Designing a minibinder for phosphoenolpyruvate--glycerone phosphotransferase

How do you grip a surface that mixes grease with charge? This site on phosphoenolpyruvate--glycerone phosphotransferase sets methionine, leucine and alanine among small hydroxyl groups, several acids and a lysine. A binder has to cover the nonpolar parts without stranding polar groups that would otherwise have water for company.

The target sequence: MIGLLIVSHSGQAAAGIREIAMEMGGDEETIAAVGGDPDGGIGTSIDEIQAALSDLLEATDGVVVLVDLGSAVMNAETAIEMVEADTDAEIEIADAPIVEGALNAAASATSPKATVESVRESAEEARDISKL

The starting binder, 91 residues long: NEISEEAEEEIEEIVEEAEELFEELVEELEEVEEDEDEEFAEESRNRLLKPIHRLEEQSGDNSPEARRARLAATMRVIELILALRSIVRNR

The predicted pose of the binder on its target:
Amino acid sequence: MIGLLIVSHSGQAAAGIREIAMEMGGDEETIAAVGGDPDGGIGTSIDEIQAALSDLLEATDGVVVLVDLGSAVMNAETAIEMVEADTDAEIEIADAPIVEGALNAAASATSPKATVESVRESAEEARDISKL
Amino acid sequence: NEISEEAEEEIEEIVEEAEELFEELVEELEEVEEDEDEEFAEESRNRLLKPIHRLEEQSGDNSPEARRARLAATMRVIELILALRSIVRNR
Repeated sequence: MIGLLIVSHSGQAAAGIREIAMEMGGDEETIAAVGGDPDGGIGTSIDEIQAALSDLLEATDGVVVLVDLGSAVMNAETAIEMVEADTDAEIEIADAPIVEGALNAAASATSPKATVESVRESAEEARDISKL
Repeated sequence: NEISEEAEEEIEEIVEEAEELFEELVEELEEVEEDEDEEFAEESRNRLLKPIHRLEEQSGDNSPEARRARLAATMRVIELILALRSIVRNR
């Protein structure tokens, strides 16, 4: 079981992307969304990312993280380091468009052969999707 | 450089099979009781995921053109999954 964490500067955006991704499969224990700064504004929170990663790892063997903007990467990396201090589970950030990447990743994660690497690669292939 | 004829034909077959399955599922929905909608949607999604897994397992042609074709096919099937869910919800 490979988990997905959707991180956005907007909590509402993260939740909406999670809603679409869950149509491919998964549930609240395997797909999570976080976003917004601690006072409810636009931003990200290391503590929220860390808590979501910890929760996902209770039901999964590893996690692929998707971010809305590159400015979320530092906070995501910090949270990953904090979680990896206490687990051997594999956690990777995908360099992908967040919506198409979440859809590809969620569909890929339903495969019995899914690994963190294969799900991350599926998310990253979404960079090549043409909408026109 | 170019997608092989064999890979192109296989991808086209997978997409065609997925589109036919989608149409069959829409017709089957007419016979599904209202209180079975969610079970039907879940089973139908699982059946439509199989083509996506087949596309991911295809390994004979790794050219950029073949990878783009498989990605486009995957996105097409994902759109069928979303469309079916919308049809079930709006019933």

The binder meets the site with its second and third helices. Each variant is built on the best design so far, the incumbent, and compared with it. Every structure and binding verdict here comes from computation, with nothing measured. Mutated positions always belong to the binder.

1. L82T and R85Q change a leucine resting on the target's E23 and M24 and an arginine that forms a salt bridge with E23. I'd call the pair a heavy loser for predicted binding. The variant finds no reliable placement, perhaps because it gives up nonpolar cover and a charge partner together.

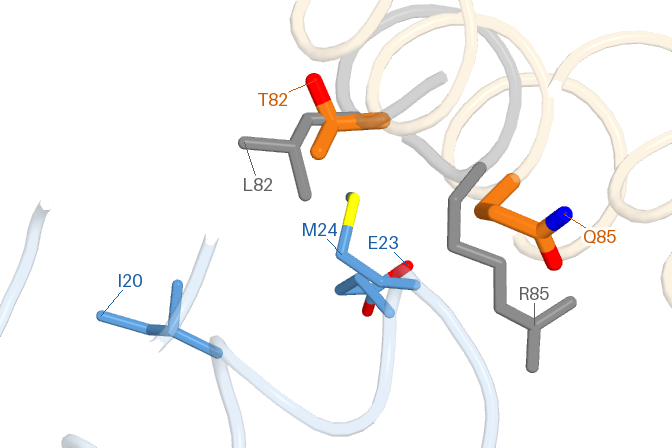
L82T and R85Q near the target's I20, E23 and M24, with old side chains gray, new ones orange and target residues blue. Each close-up shows one of several predicted models, with close polar atoms joined by dashes; the text follows the consensus of the predictions, so the two can differ.

2. S59I alters a loop residue with no steady target contact, and M75Q a methionine lying against the target's I129. In this variant, the predicted bond with the target is stronger, and it becomes the incumbent. I59 stays out of contact and Q75 still meets I129. Binder H53, E56 and R67 gain polar links to the target's A107 backbone, S122 and D128, respectively. Either mutation might have helped the helices settle.

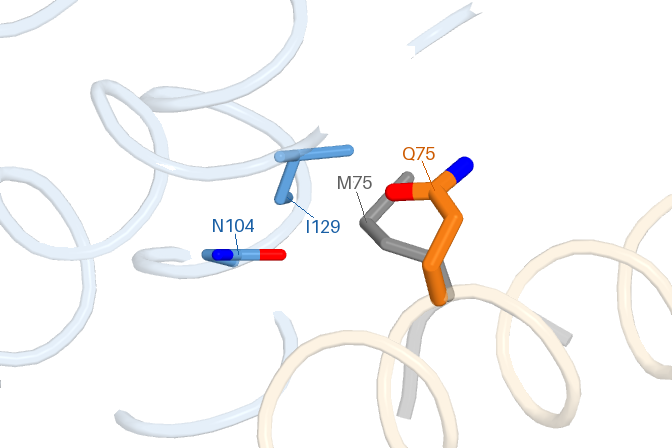
M75Q beside the target's N104 and I129.

3. I52K replaces an isoleucine touching the target's A107, while L82I reshapes the leucine over E23 and M24. Our model suggests that the pair severely hinders recognition. No convincing complex emerges. Burying a lysine against alanine is a plausible cost, though the altered branching at 82 could also matter.

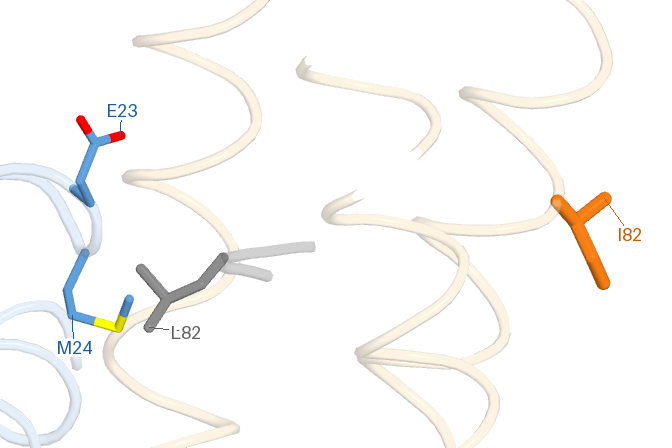
L82I by the target's E23 and M24, overlaid on the earlier design's pose.

4. L49V shortens a leucine against the target's A107 and T110, and R85W replaces an arginine paired with E23. I'd call this about neutral for predicted binding, so the incumbent stays. V49 only grazes M24 and T110. W85 lies against E23 and hydrogen-bonds to its backbone, as binder R45 now does too. These gains may offset the lost salt bridge.

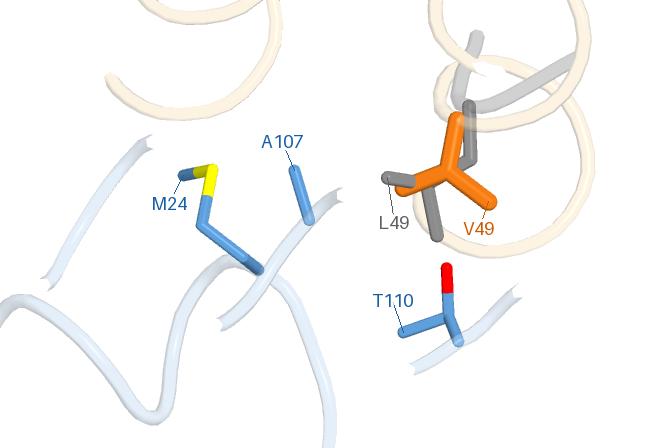
L49V with the target's M24, A107 and T110.

5. Q75D changes the glutamine on the target's I129, and R85K the arginine bridging to E23. Here the modelled bond is far weaker than the incumbent's. K85 keeps the bridge and adds a backbone hydrogen bond, but D75 hardly reaches I129, and binder R67 loses the target's D128. I suspect the aspartate, a short acid next to an already acidic stretch.

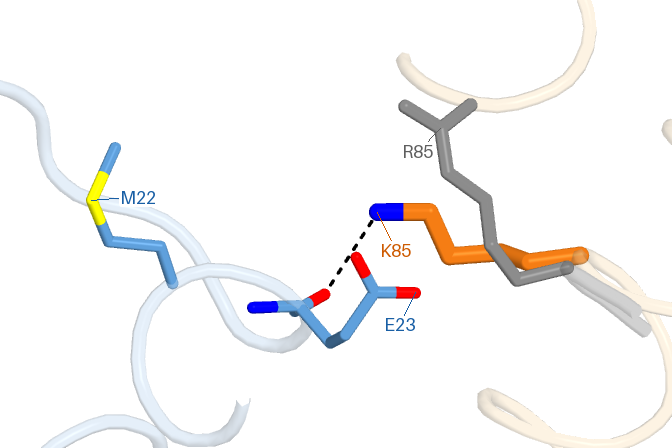
R85K near the target's M22 and E23.

6. A69K puts lysine at a position with no steady contact, and Q75M restores methionine against the target's I129. Our model suggests that recognition suffers badly, with no dependable pose. The starting design docked with M75, so K69 may be disturbing the binder itself, but the two are not tested apart.

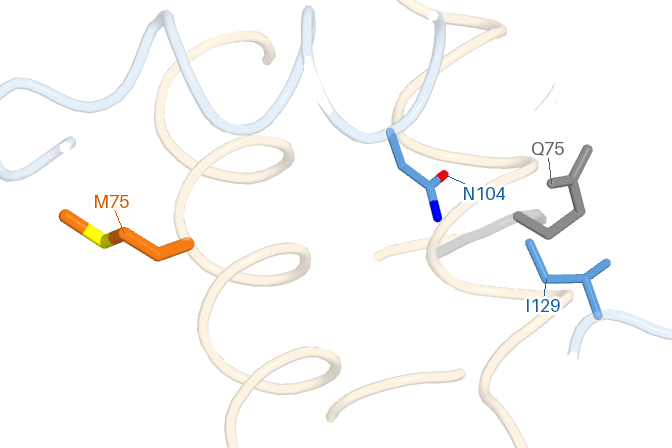
Q75M near the target's N104 and I129, superimposed on the earlier design's pose.

7. L49F enlarges the leucine on the target's A107 and T110, while R67N replaces the arginine paired with D128. I'd call this a big loser for expected binding. F49 touches M24, A107 and T110, but N67 has no steady partner. Binder I52 and H53 lose their links to A107, and E56 its hydrogen bond to S108. The ring may be wedging helix 2 away.

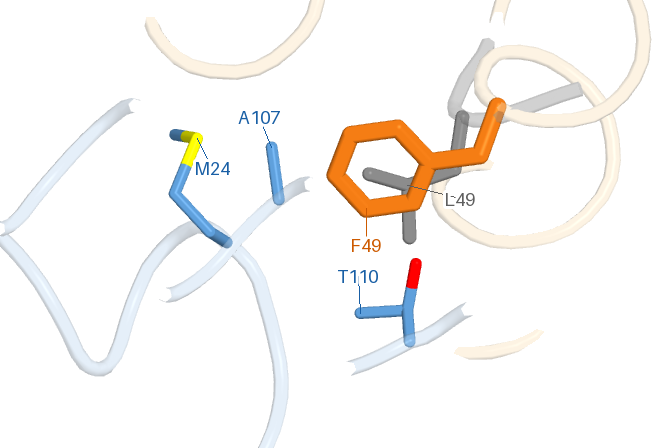
L49F among the target's M24, A107 and T110.

8. I52Q changes the isoleucine on the target's A107, and R70K an arginine that bridges to E125 in the incumbent. The predicted bond is much weaker, and the binder's position is uncertain. Lysine preserves the charge, so the likelier problem is a polar amide facing alanine's methyl group.

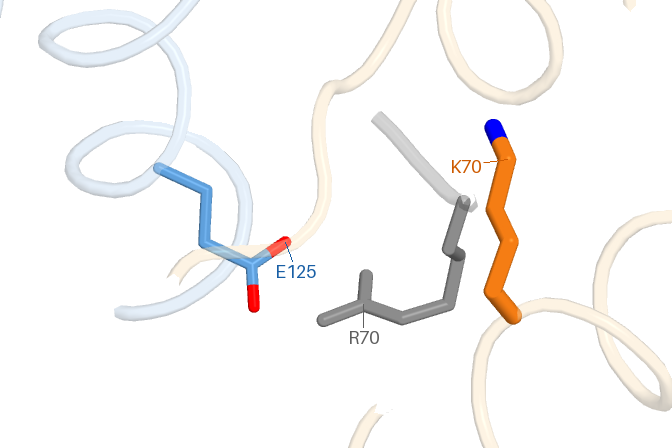
R70K and the target's E125, shown in the earlier design's pose.

9. L49P replaces the leucine against the target's A107 and T110, and I78V trims an isoleucine touching M24, L103 and N104. Our model suggests that these greatly hinder recognition, yielding no trustworthy arrangement. Proline probably disrupts helix 2, while valine may leave the nonpolar patch underfilled.

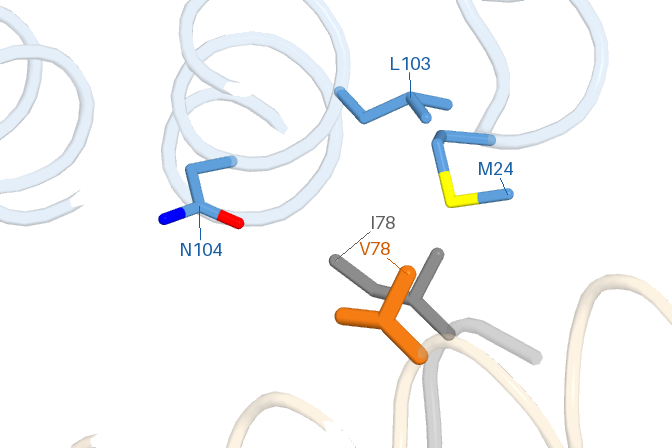
I78V by the target's M24, L103 and N104, laid over the earlier design's pose.

10. P51Y in helix 2 and G60E in the following loop change residues with no steady target contact. I'd call the pair a winner for predicted binding, and it becomes the incumbent. Neither new residue engages the target, and the three polar links gained in variant 2 disappear, so contacts don't explain the gain. Removing a helix proline or a flexible glycine may steady the binder's fold.

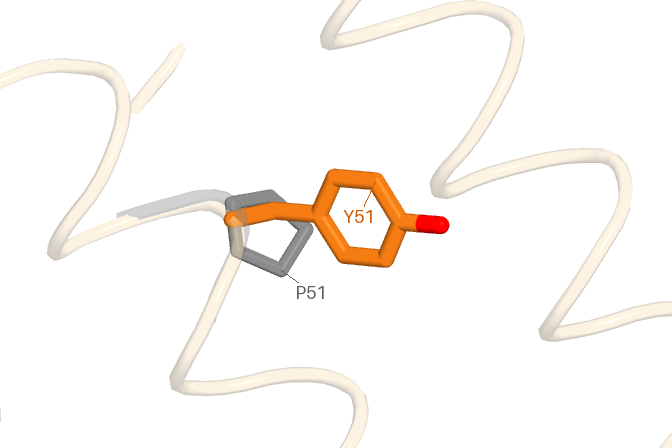
P51Y, with no target residue close enough to draw.

11. E57D shortens an acid that touches and pairs with the target's K113, and L71I changes a leucine against E125, D128 and I129. The computed bond is stronger, making this the new incumbent. D57 keeps the salt bridge, I71 touches only E125, and binder R67 regains D128. Isoleucine may leave room for that pairing, though either mutation could be responsible.

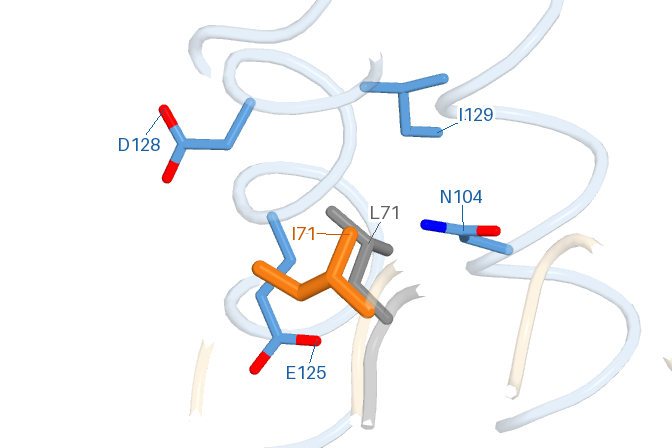
L71I near the target's N104, E125, D128 and I129.

12. I52K changes the isoleucine on the target's A107, and R67N the arginine bridging to D128. Our model suggests that recognition falls sharply, with no settled docking. All three variants with a polar residue at 52 behave this way, which hints at a need for nonpolar contact, although each carries a second mutation.

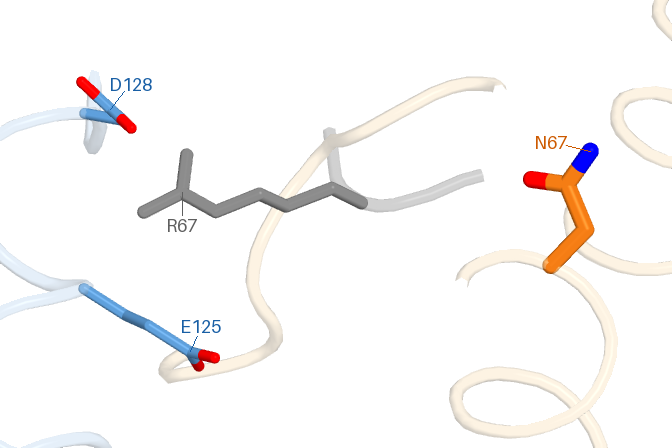
R67N near the target's E125 and D128, placed on the earlier design's pose.

13. H53D replaces a histidine that nestles against and hydrogen-bonds to the target's T110 and S111. I78L alters the isoleucine on M24, L103 and N104. I'd call this a major loser for predicted binding. L78 keeps those neighbors, but D53 loses steady contact, and binder I52 and E56 let go of A107 and S108. The histidine appears to help seat helix 2.

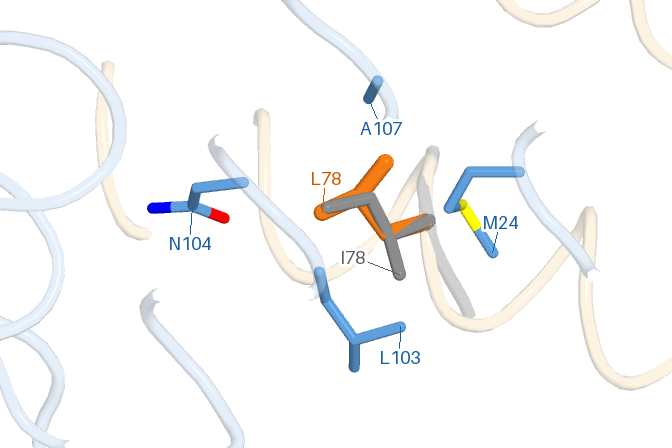
I78L with the target's M24, L103, N104 and A107.

14. R45E reverses the charge of a residue lying over the target's M24 and G25, and R70K swaps the arginine paired with E125. The modelled bond is far weaker. Yet E45 still touches M24 and hydrogen-bonds to the G25 backbone, and K70 keeps its bridge. The contacts offer little explanation, though E45 might be repelled by the target's nearby E23.

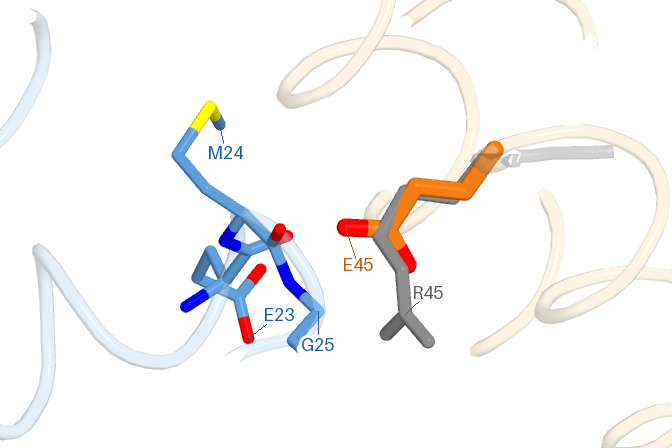
R45E beside the target's E23, M24 and G25.

15. E56T shortens a glutamate hydrogen-bonded to the target's S108, and I71K replaces the isoleucine against E125. Our model suggests that the pair strongly hinders recognition. K71 reaches E125, I129 and the R127 backbone, but T56 merely brushes S108 and S122. Binder D57 trades its K113 salt bridge for a hydrogen bond to S111, and R67 loses D128. The lost polar links probably outweigh the new ones.

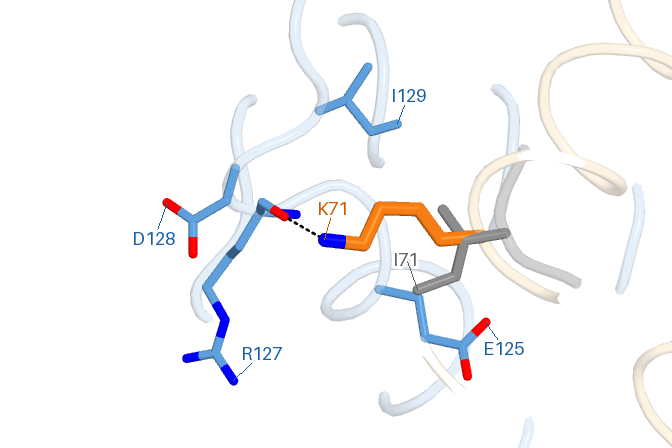
I71K among the target's E125, R127, D128 and I129.

16. H53R changes the histidine on the target's T110 and S111, and I71R the isoleucine on E125. I'd call this a loser by a wide margin for predicted binding. R53 hydrogen-bonds to T110 and R71 bridges to D128, but binder I52 and E56 lose A107 and S108. As with aspartate at 53, helix 2 seems to slip once the histidine goes.

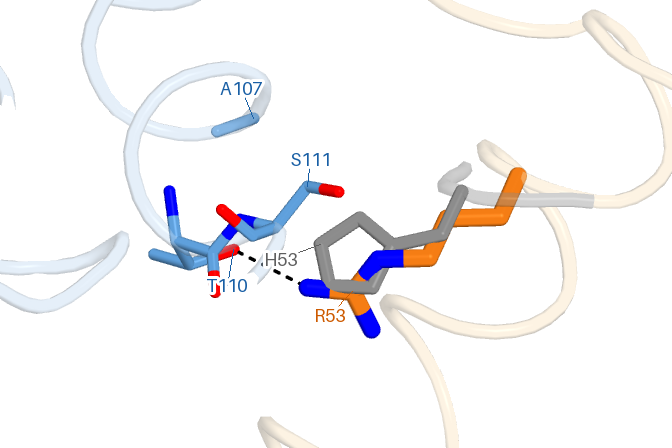
H53R near the target's A107, T110 and S111.

The best design overall is variant 11, carrying P51Y, E57D, S59I, G60E, L71I and M75Q. It is predicted to bind far better than the starting design, with a confidently modelled interface.

Its sequence: NEISEEAEEEIEEIVEEAEELFEELVEELEEVEEDEDEEFAEESRNRLLKYIHRLEDQIEDNSPEARRARIAATQRVIELILALRSIVRNR

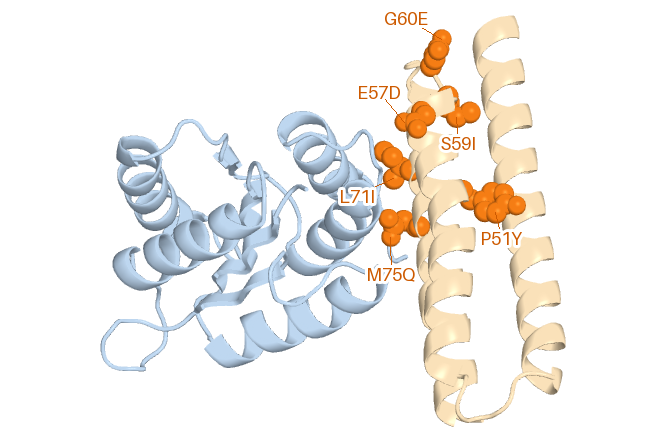
The final complex, with the target pale blue, the binder pale orange and side chains that differ from the start as orange spheres.

So what does this target want? The predictions favor a medium-sized nonpolar center, with binder L49 and I52 over the target's A107, and I78, I81 and L82 around M24. Beside it, they favor binder H53 at the target's T110 and S111, E56 reaching S108, and a neutral Q75 that touches I129 and hydrogen-bonds to N104. Complementary charges line the edges: binder D57 for the target's K113, R67 for D128, R70 for E125, and R85 and R89 for E23, although tryptophan at 85 is tolerated alongside V49.

The predictions disfavor variants with polar residues at 52 or 82, phenylalanine or proline at 49, acids at 45 or 75, long cations at 71, or either tested replacement for H53. Because mutations always come in pairs, these are leads on individual positions rather than proof. The favored designs preserve the center while adjusting the edges and the supporting scaffold, and extra contacts alone don't guarantee better predicted binding.